# Fitting a nanobody to a lipocalin-like protein

A lone tryptophan stood out in this binding site, among acidic side chains, a pair of arginines and scattered hydrophobic residues. It belonged to our target, a lipocalin-like domain-containing protein from Hanstruepera.

Here is the target: MKVLLSLFFTFVVISAYSQNIAIEGTYEFKLATSNAVIEDILILNADGTFTFHEYDKHEGGVPPERNTFGKGKWKLENQIVTFLVSESDIVEKYTLDFNNSKARFIVKSPRDKSDKVVPTSLKFFKSDVFWIVKRNFIKK

And here is the starting nanobody: QVQLVESGGGLVQPRGSLRLSCAASGFTFSNSLMSWYRQAPGKEREMVSTITRWGKPINYSDSVKGRFTISRDNAKNTVYLHMNSLKPEDTAVYYCNANSLRYEPWGQGTQVTVSS

Predicted complex (target, then binder):
Amino acid sequence: MKVLLSLFFTFVVISAYSQNIAIEGTYEFKLATSNAVIEDILILNADGTFTFHEYDKHEGGVPPERNTFGKGKWKLENQIVTFLVSESDIVEKYTLDFNNSKARFIVKSPRDKSDKVVPTSLKFFKSDVFWIVKRNFIKK
Amino acid sequence: QVQLVESGGGLVQPRGSLRLSCAASGFTFSNSLMSWYRQAPGKEREMVSTITRWGKPINYSDSVKGRFTISRDNAKNTVYLHMNSLKPEDTAVYYCNANSLRYEPWGQGTQVTVSS
């Protein structure tokens, strides 16, 4: 009886952990034109934290090269990731305030048995950091 | 449309004081980190100071630390730079910016000239 209850509890925990692993990871957005380079790295950690780094090089920019850093927490509800930034997250180089930014988690359905390629991604659709909106971050 | 309007610059004697203001519109000011920058003739624009949405100052440049104080009034959508003990080296056009890690858009700036 106790062993069976322990195994059942273990299966529930594994399922919840597997869901977090499915979204957790490194996501990239890259843009390169003749006069600009943007390279964004967004990392979602299993512990519910995130980090963000944008490298930005722009011909005629002031400054011409810029590195932008952010961190905080993330949560997933109904395929929407909400980013949360508290006062303690704004420290040293981490000055990007991503609070209440939202991205849609895009993934191929496990029930879709077709050969259709649906890359796993996070597509921003809401932010007070207005330049991030519409960017689609592809999971590595 | 984002607009940033700097004011309060002028000609001032060494060791004098000025208060700069930046009126902001076209975005949610109270949710935004705000920064002051300056650009002297022939130099790159440099960060002066930053303030969080909670009103906590961070990242004063070494050249202004102890002399300048950043503040904000969210009810007026305004960020301030209180400059004391001014030096000729502080002569520059001063700019504010929201989301301080992007260079667009910029306002016209406000000229601060400290006589030598």

Each design made one swap in the binder and was compared with the running best, initially this starting sequence. Every structure here, and every gain, loss or tie, was computed rather than measured.

## 1. Y103→E

We begin in CDR3, where Y103→E was predicted to be tolerated. Tyrosine had rested against the target's H58 and R66, whereas glutamate formed a salt bridge with R66. The charge pair may have made up for the lost ring packing. The starting sequence remained the running best.

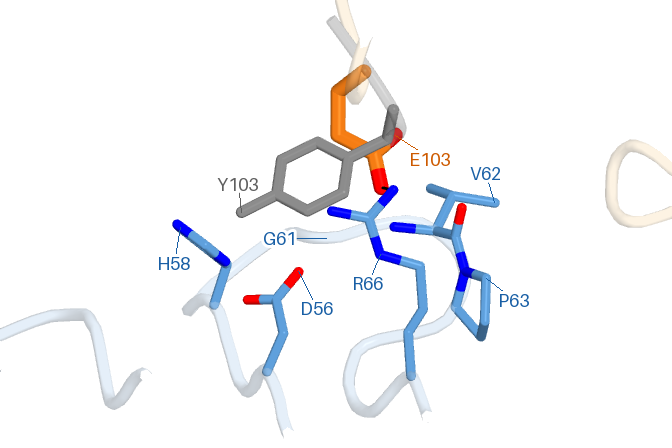
Y103→E, with the old side chain in gray, the new in orange, and target residues including H58 and R66 in blue. Here and below, any dashes link polar atoms that lie close in one sampled model; a bond that most other predictions lack is treated as absent in the text.

## 2. W54→L

Over in CDR2, W54→L reduced predicted binding. Tryptophan had covered the target's S86 and E87. Leucine kept E87 and hydrogen-bonded to it through its own backbone, but lost S86, perhaps for lack of a broad ring.

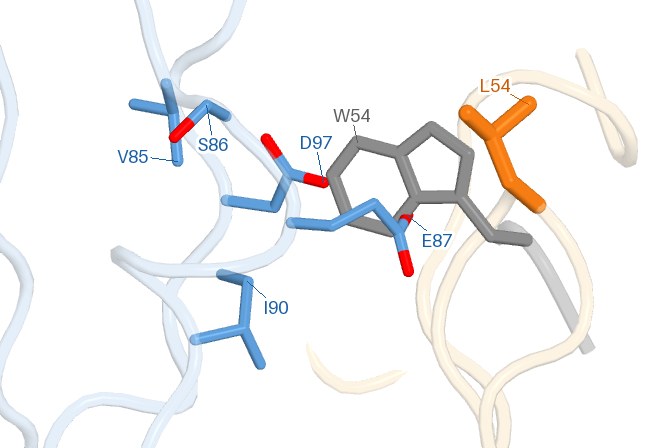
W54→L beside target S86 and E87.

## 3. R53→Q

Next door, R53→Q was predicted to be severely damaging. Arginine had made a salt bridge to target D97, hydrogen-bonded to the backbone of V85 and touched target N99. The glutamine design could not be placed reliably, so we can only suspect the missing charge and reach.

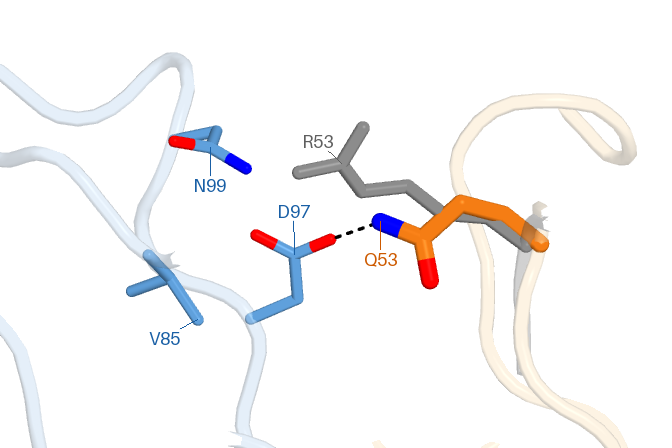
R53→Q with target V85, D97 and N99.

## 4. W54→T

With W54→T, predicted affinity fell. Threonine hydrogen-bonded to target E87 but, like leucine, gave up S86, and neighbouring contacts shifted. A hydrophobic and a polar replacement had both fallen short, suggesting that tryptophan's large, flat surface mattered.

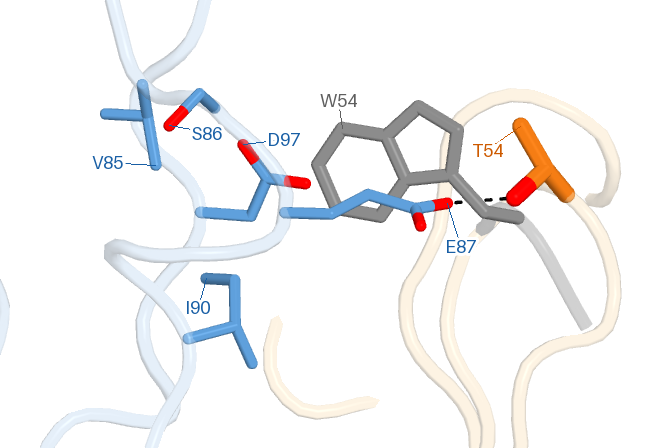
W54→T near target S86, E87 and I90.

## 5. N99→E

Back in the binder's CDR3, N99→E was predicted to be advantageous. Asparagine had only grazed the target's tryptophan, W131. Glutamate lay against target T95 and hydrogen-bonded to it and to the backbone of L96, while its own backbone bonded to W131. Its extra length plausibly brought these partners within reach. This design became the running best.

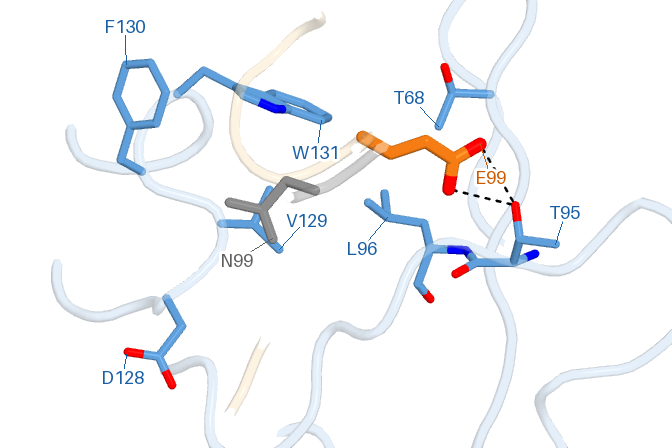
Binder N99→E among target T95, L96 and W131.

## 6. L33→T

In CDR1, L33→T improved predicted binding. Leucine had simply leaned on target T95, while the smaller, hydroxyl-bearing threonine made a hydrogen bond to that residue's backbone. Binder E104 also gained a hydrogen bond to target H58. A short polar group seemed to suit this spot, and T33 joined E99 in the running best.

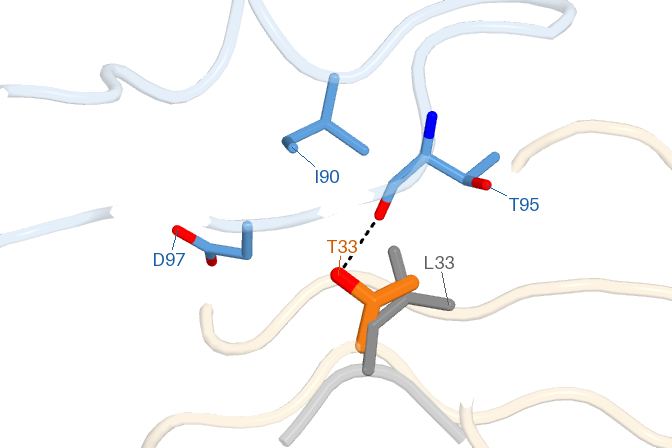
L33→T facing target I90, T95 and D97.

## 7. R53→N

After R53→N, the nanobody was much less likely to bind, by the model. Asparagine managed a hydrogen bond to target D97, but the salt bridge and the bond to the V85 backbone were gone. Farther off, binder E99 lost part of its hold. With both neutral amides faring badly, the position appeared to need arginine's charge, its length, or both.

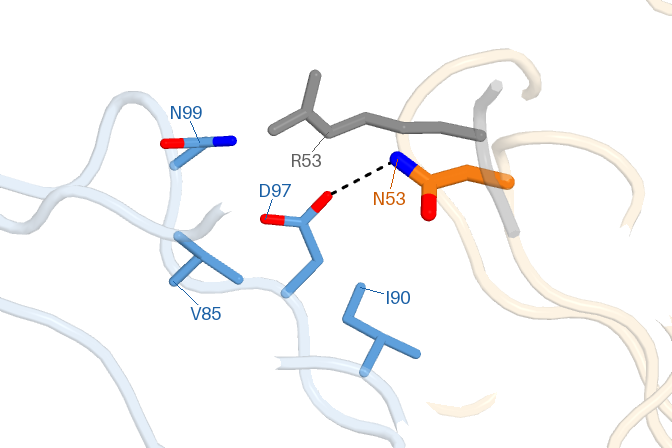
R53→N with target V85, D97 and N99.

## 8. T33→H

Predicted affinity fell steeply with T33→H. Histidine pressed against the target's I90 and D97 and hydrogen-bonded to D97, but surrendered the bond to the T95 backbone. The link from binder E104 to target H58 vanished too. Notice that new contacts were no guarantee of progress: the ring may have been too bulky to sit as threonine did.

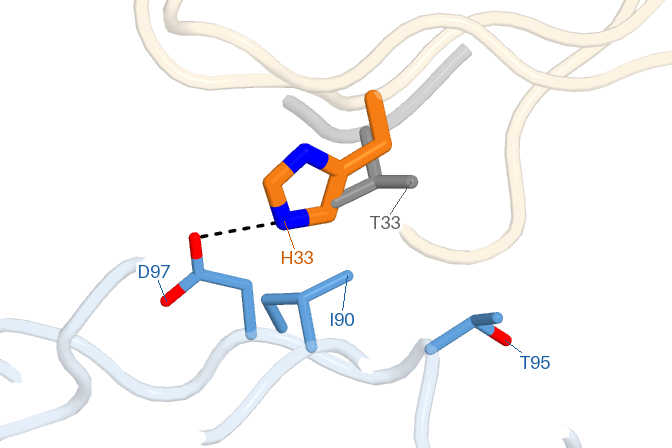
T33→H facing target I90, T95 and D97.

## 9. T52→N

The CDR2 swap T52→N was predicted to be damaging. Both residues touched target I90, so the local contact did not explain it. Elsewhere, binder E99 let go of target T68 and the L96 backbone, and binder E104 of target H58, hinting that the larger side chain had nudged the interface.

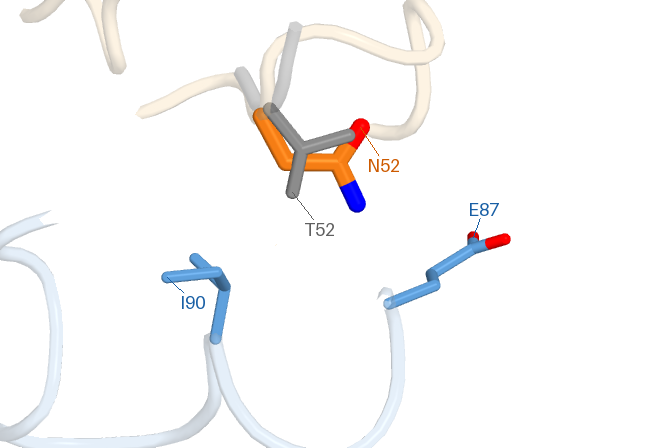
T52→N beside target E87 and I90.

## 10. Y103→F

Y103→F left predicted binding essentially unchanged. Phenylalanine lay against target R66 just as tyrosine did, so the hydroxyl apparently contributed little. The running best kept its tyrosine.

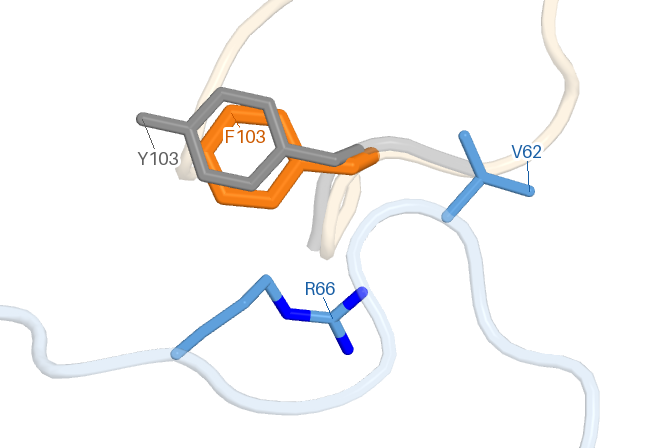
Y103→F near target V62 and R66.

## 11. T52→G

Removing a side chain with T52→G sharply reduced predicted binding. Glycine had no lasting contact with the target. Binder P57 came to touch target I90 instead, but binder R53 lost its bond to the target's V85 backbone. Glycine's flexibility may have loosened the loop that positioned that arginine.

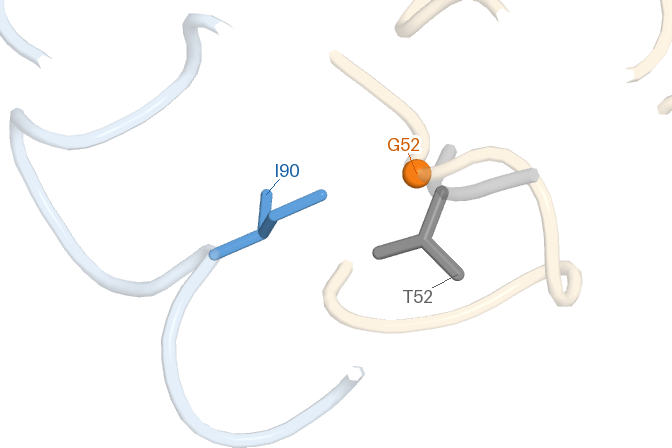
T52→G beside target I90.

## 12. T52→S

With T52→S, predicted affinity rose. Serine preserved the contact with target I90, while binder T33 gained packing against target T95, and binder I58 against target V91. Shedding a methyl group perhaps let the surfaces settle closer, where asparagine had been too large and glycine had offered no support. S52 was carried into the running best.

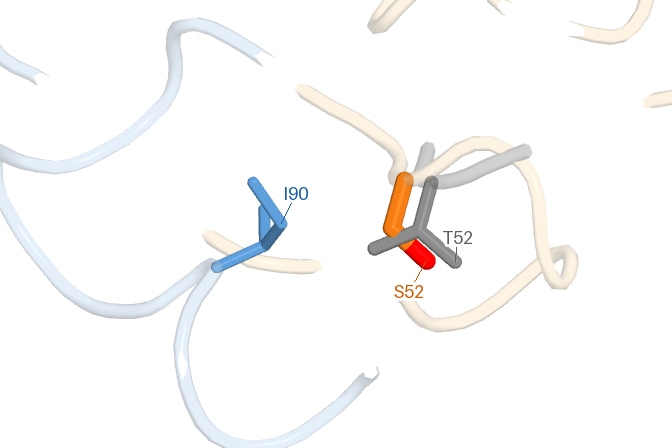
T52→S beside target I90.

## 13. N31→T

In CDR1, N31→T made binding less likely, by the model. Threonine retained the hydrogen bond to target D128 but no longer nestled against it, and binder E99 slipped from target T68. Asparagine's flat amide may have fitted there better than a branched side chain.

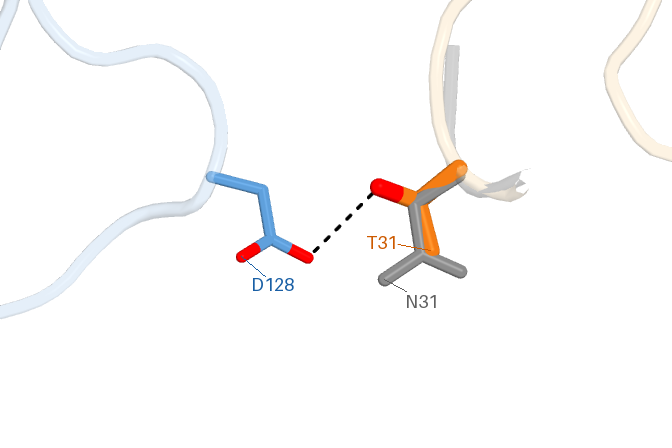
N31→T next to target D128.

## 14. L101→Y

L101→Y, in CDR3, was predicted to be highly damaging. Leucine had only brushed the target's F130 and W131. Tyrosine settled onto F130, but binder T28, E99 and S100 parted from target D128, T68 and V129, respectively. Making room for the ring probably displaced those other contacts.

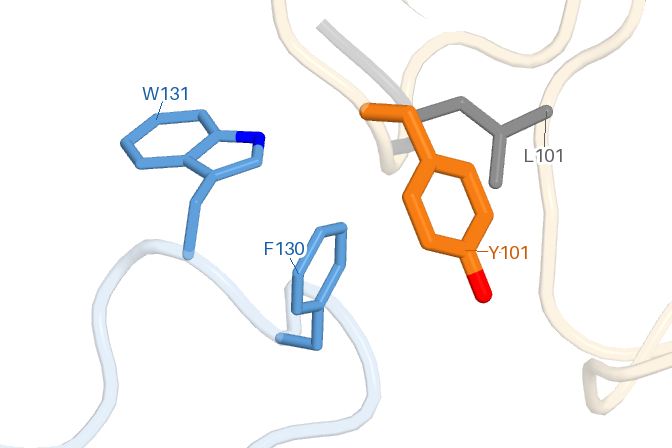
L101→Y with target F130 and W131.

## 15. I58→K

Predicted binding was reduced by I58→K in CDR2. Isoleucine had lain across the target's hydrophobic I90 and V91. Lysine kept I90 but traded V91 for E87, hydrogen-bonding to its backbone without forming a salt bridge. Binder S52 also lost touch with I90. Even with acids nearby, this patch seemed to prefer a hydrophobic partner.

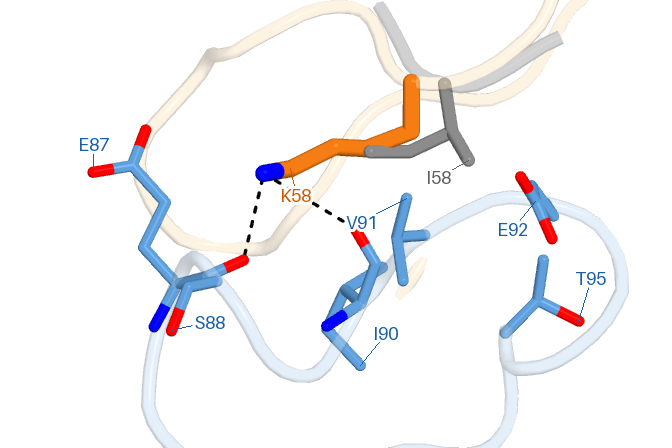
I58→K among target E87, I90 and V91.

## 16. E99→N

E99→N, which restored the binder's original residue, was predicted to be tolerated. This time asparagine was well engaged, touching target T68 and L96, hydrogen-bonding to T95, and bonding through its backbone to W131. Glutamate's earlier advantage may therefore have depended on context, since binder positions 33 and 52 had changed in between. The running best retained E99.

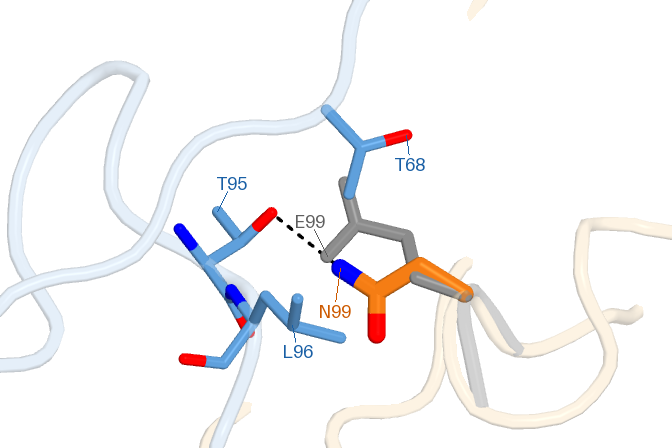
E99→N among target T68, T95 and L96.

## 17. S100→T

One residue along, S100→T lowered predicted affinity. Serine had touched target V129, and threonine reached D128 as well. However, binder T28 lost D128 and binder E99 lost target T68, so the added methyl group may have crowded this edge of the interface.

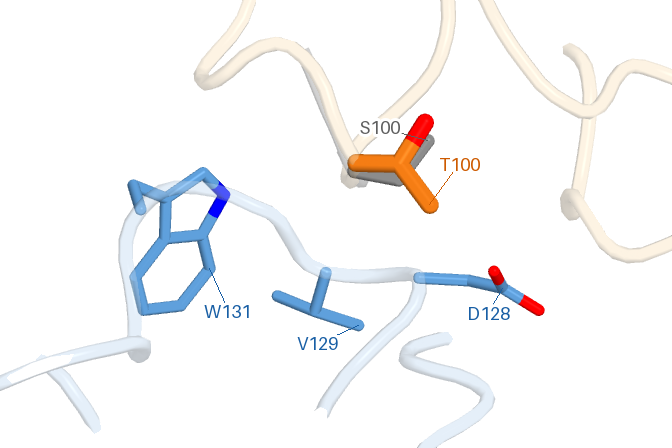
S100→T near target D128, V129 and W131.

## What this target wants from a binder

The best design overall carried L33→T + T52→S + N99→E and was far more likely to bind than the starting nanobody, by the model.

Its sequence was: QVQLVESGGGLVQPRGSLRLSCAASGFTFSNSTMSWYRQAPGKEREMVSTISRWGKPINYSDSVKGRFTISRDNAKNTVYLHMNSLKPEDTAVYYCNAESLRYEPWGQGTQVTVSS

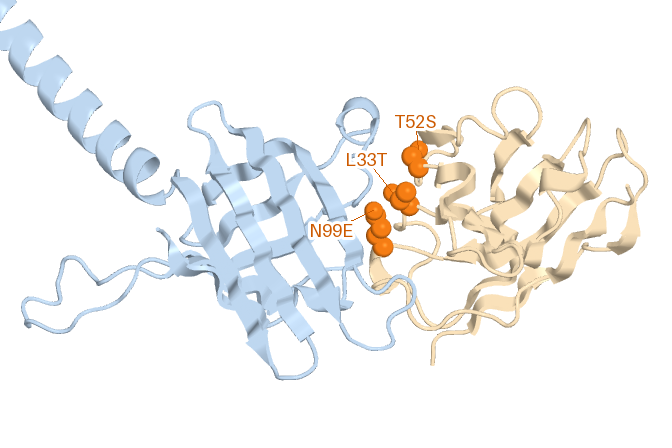
The final complex, with the target in pale blue, the binder in pale orange, and the side chains changed by L33→T + T52→S + N99→E as orange spheres.

So what should we take away? In CDR2, the predictions favored a long, positive arginine at binder position 53 to meet target D97, and a broad tryptophan at 54 over target S86 and E87. Around them, they preferred a small serine at 52 and a hydrophobic isoleucine at 58, facing the target's I90 and V91 patch. In CDR1, they favored asparagine at 31 against target D128, and a compact threonine at 33 bonding to the target's T95 backbone.

In CDR3, either glutamate or asparagine at 99 could hydrogen-bond to target T95 in the final setting, and position 103 accepted a ring or an acid opposite target R66. Binder R102 formed salt bridges with target E54 and D56 and lay against W131, the tryptophan we started with, though no swap tested its importance.

The predictions argued against neutral amides at binder position 53, smaller residues at 54, glycine or asparagine at 52, lysine at 58, threonine at 31 or 100, and bulky rings at 33 or 101. Above all, they favored modest side chains that let neighbouring contacts form over larger ones that gained a contact at their neighbours' expense.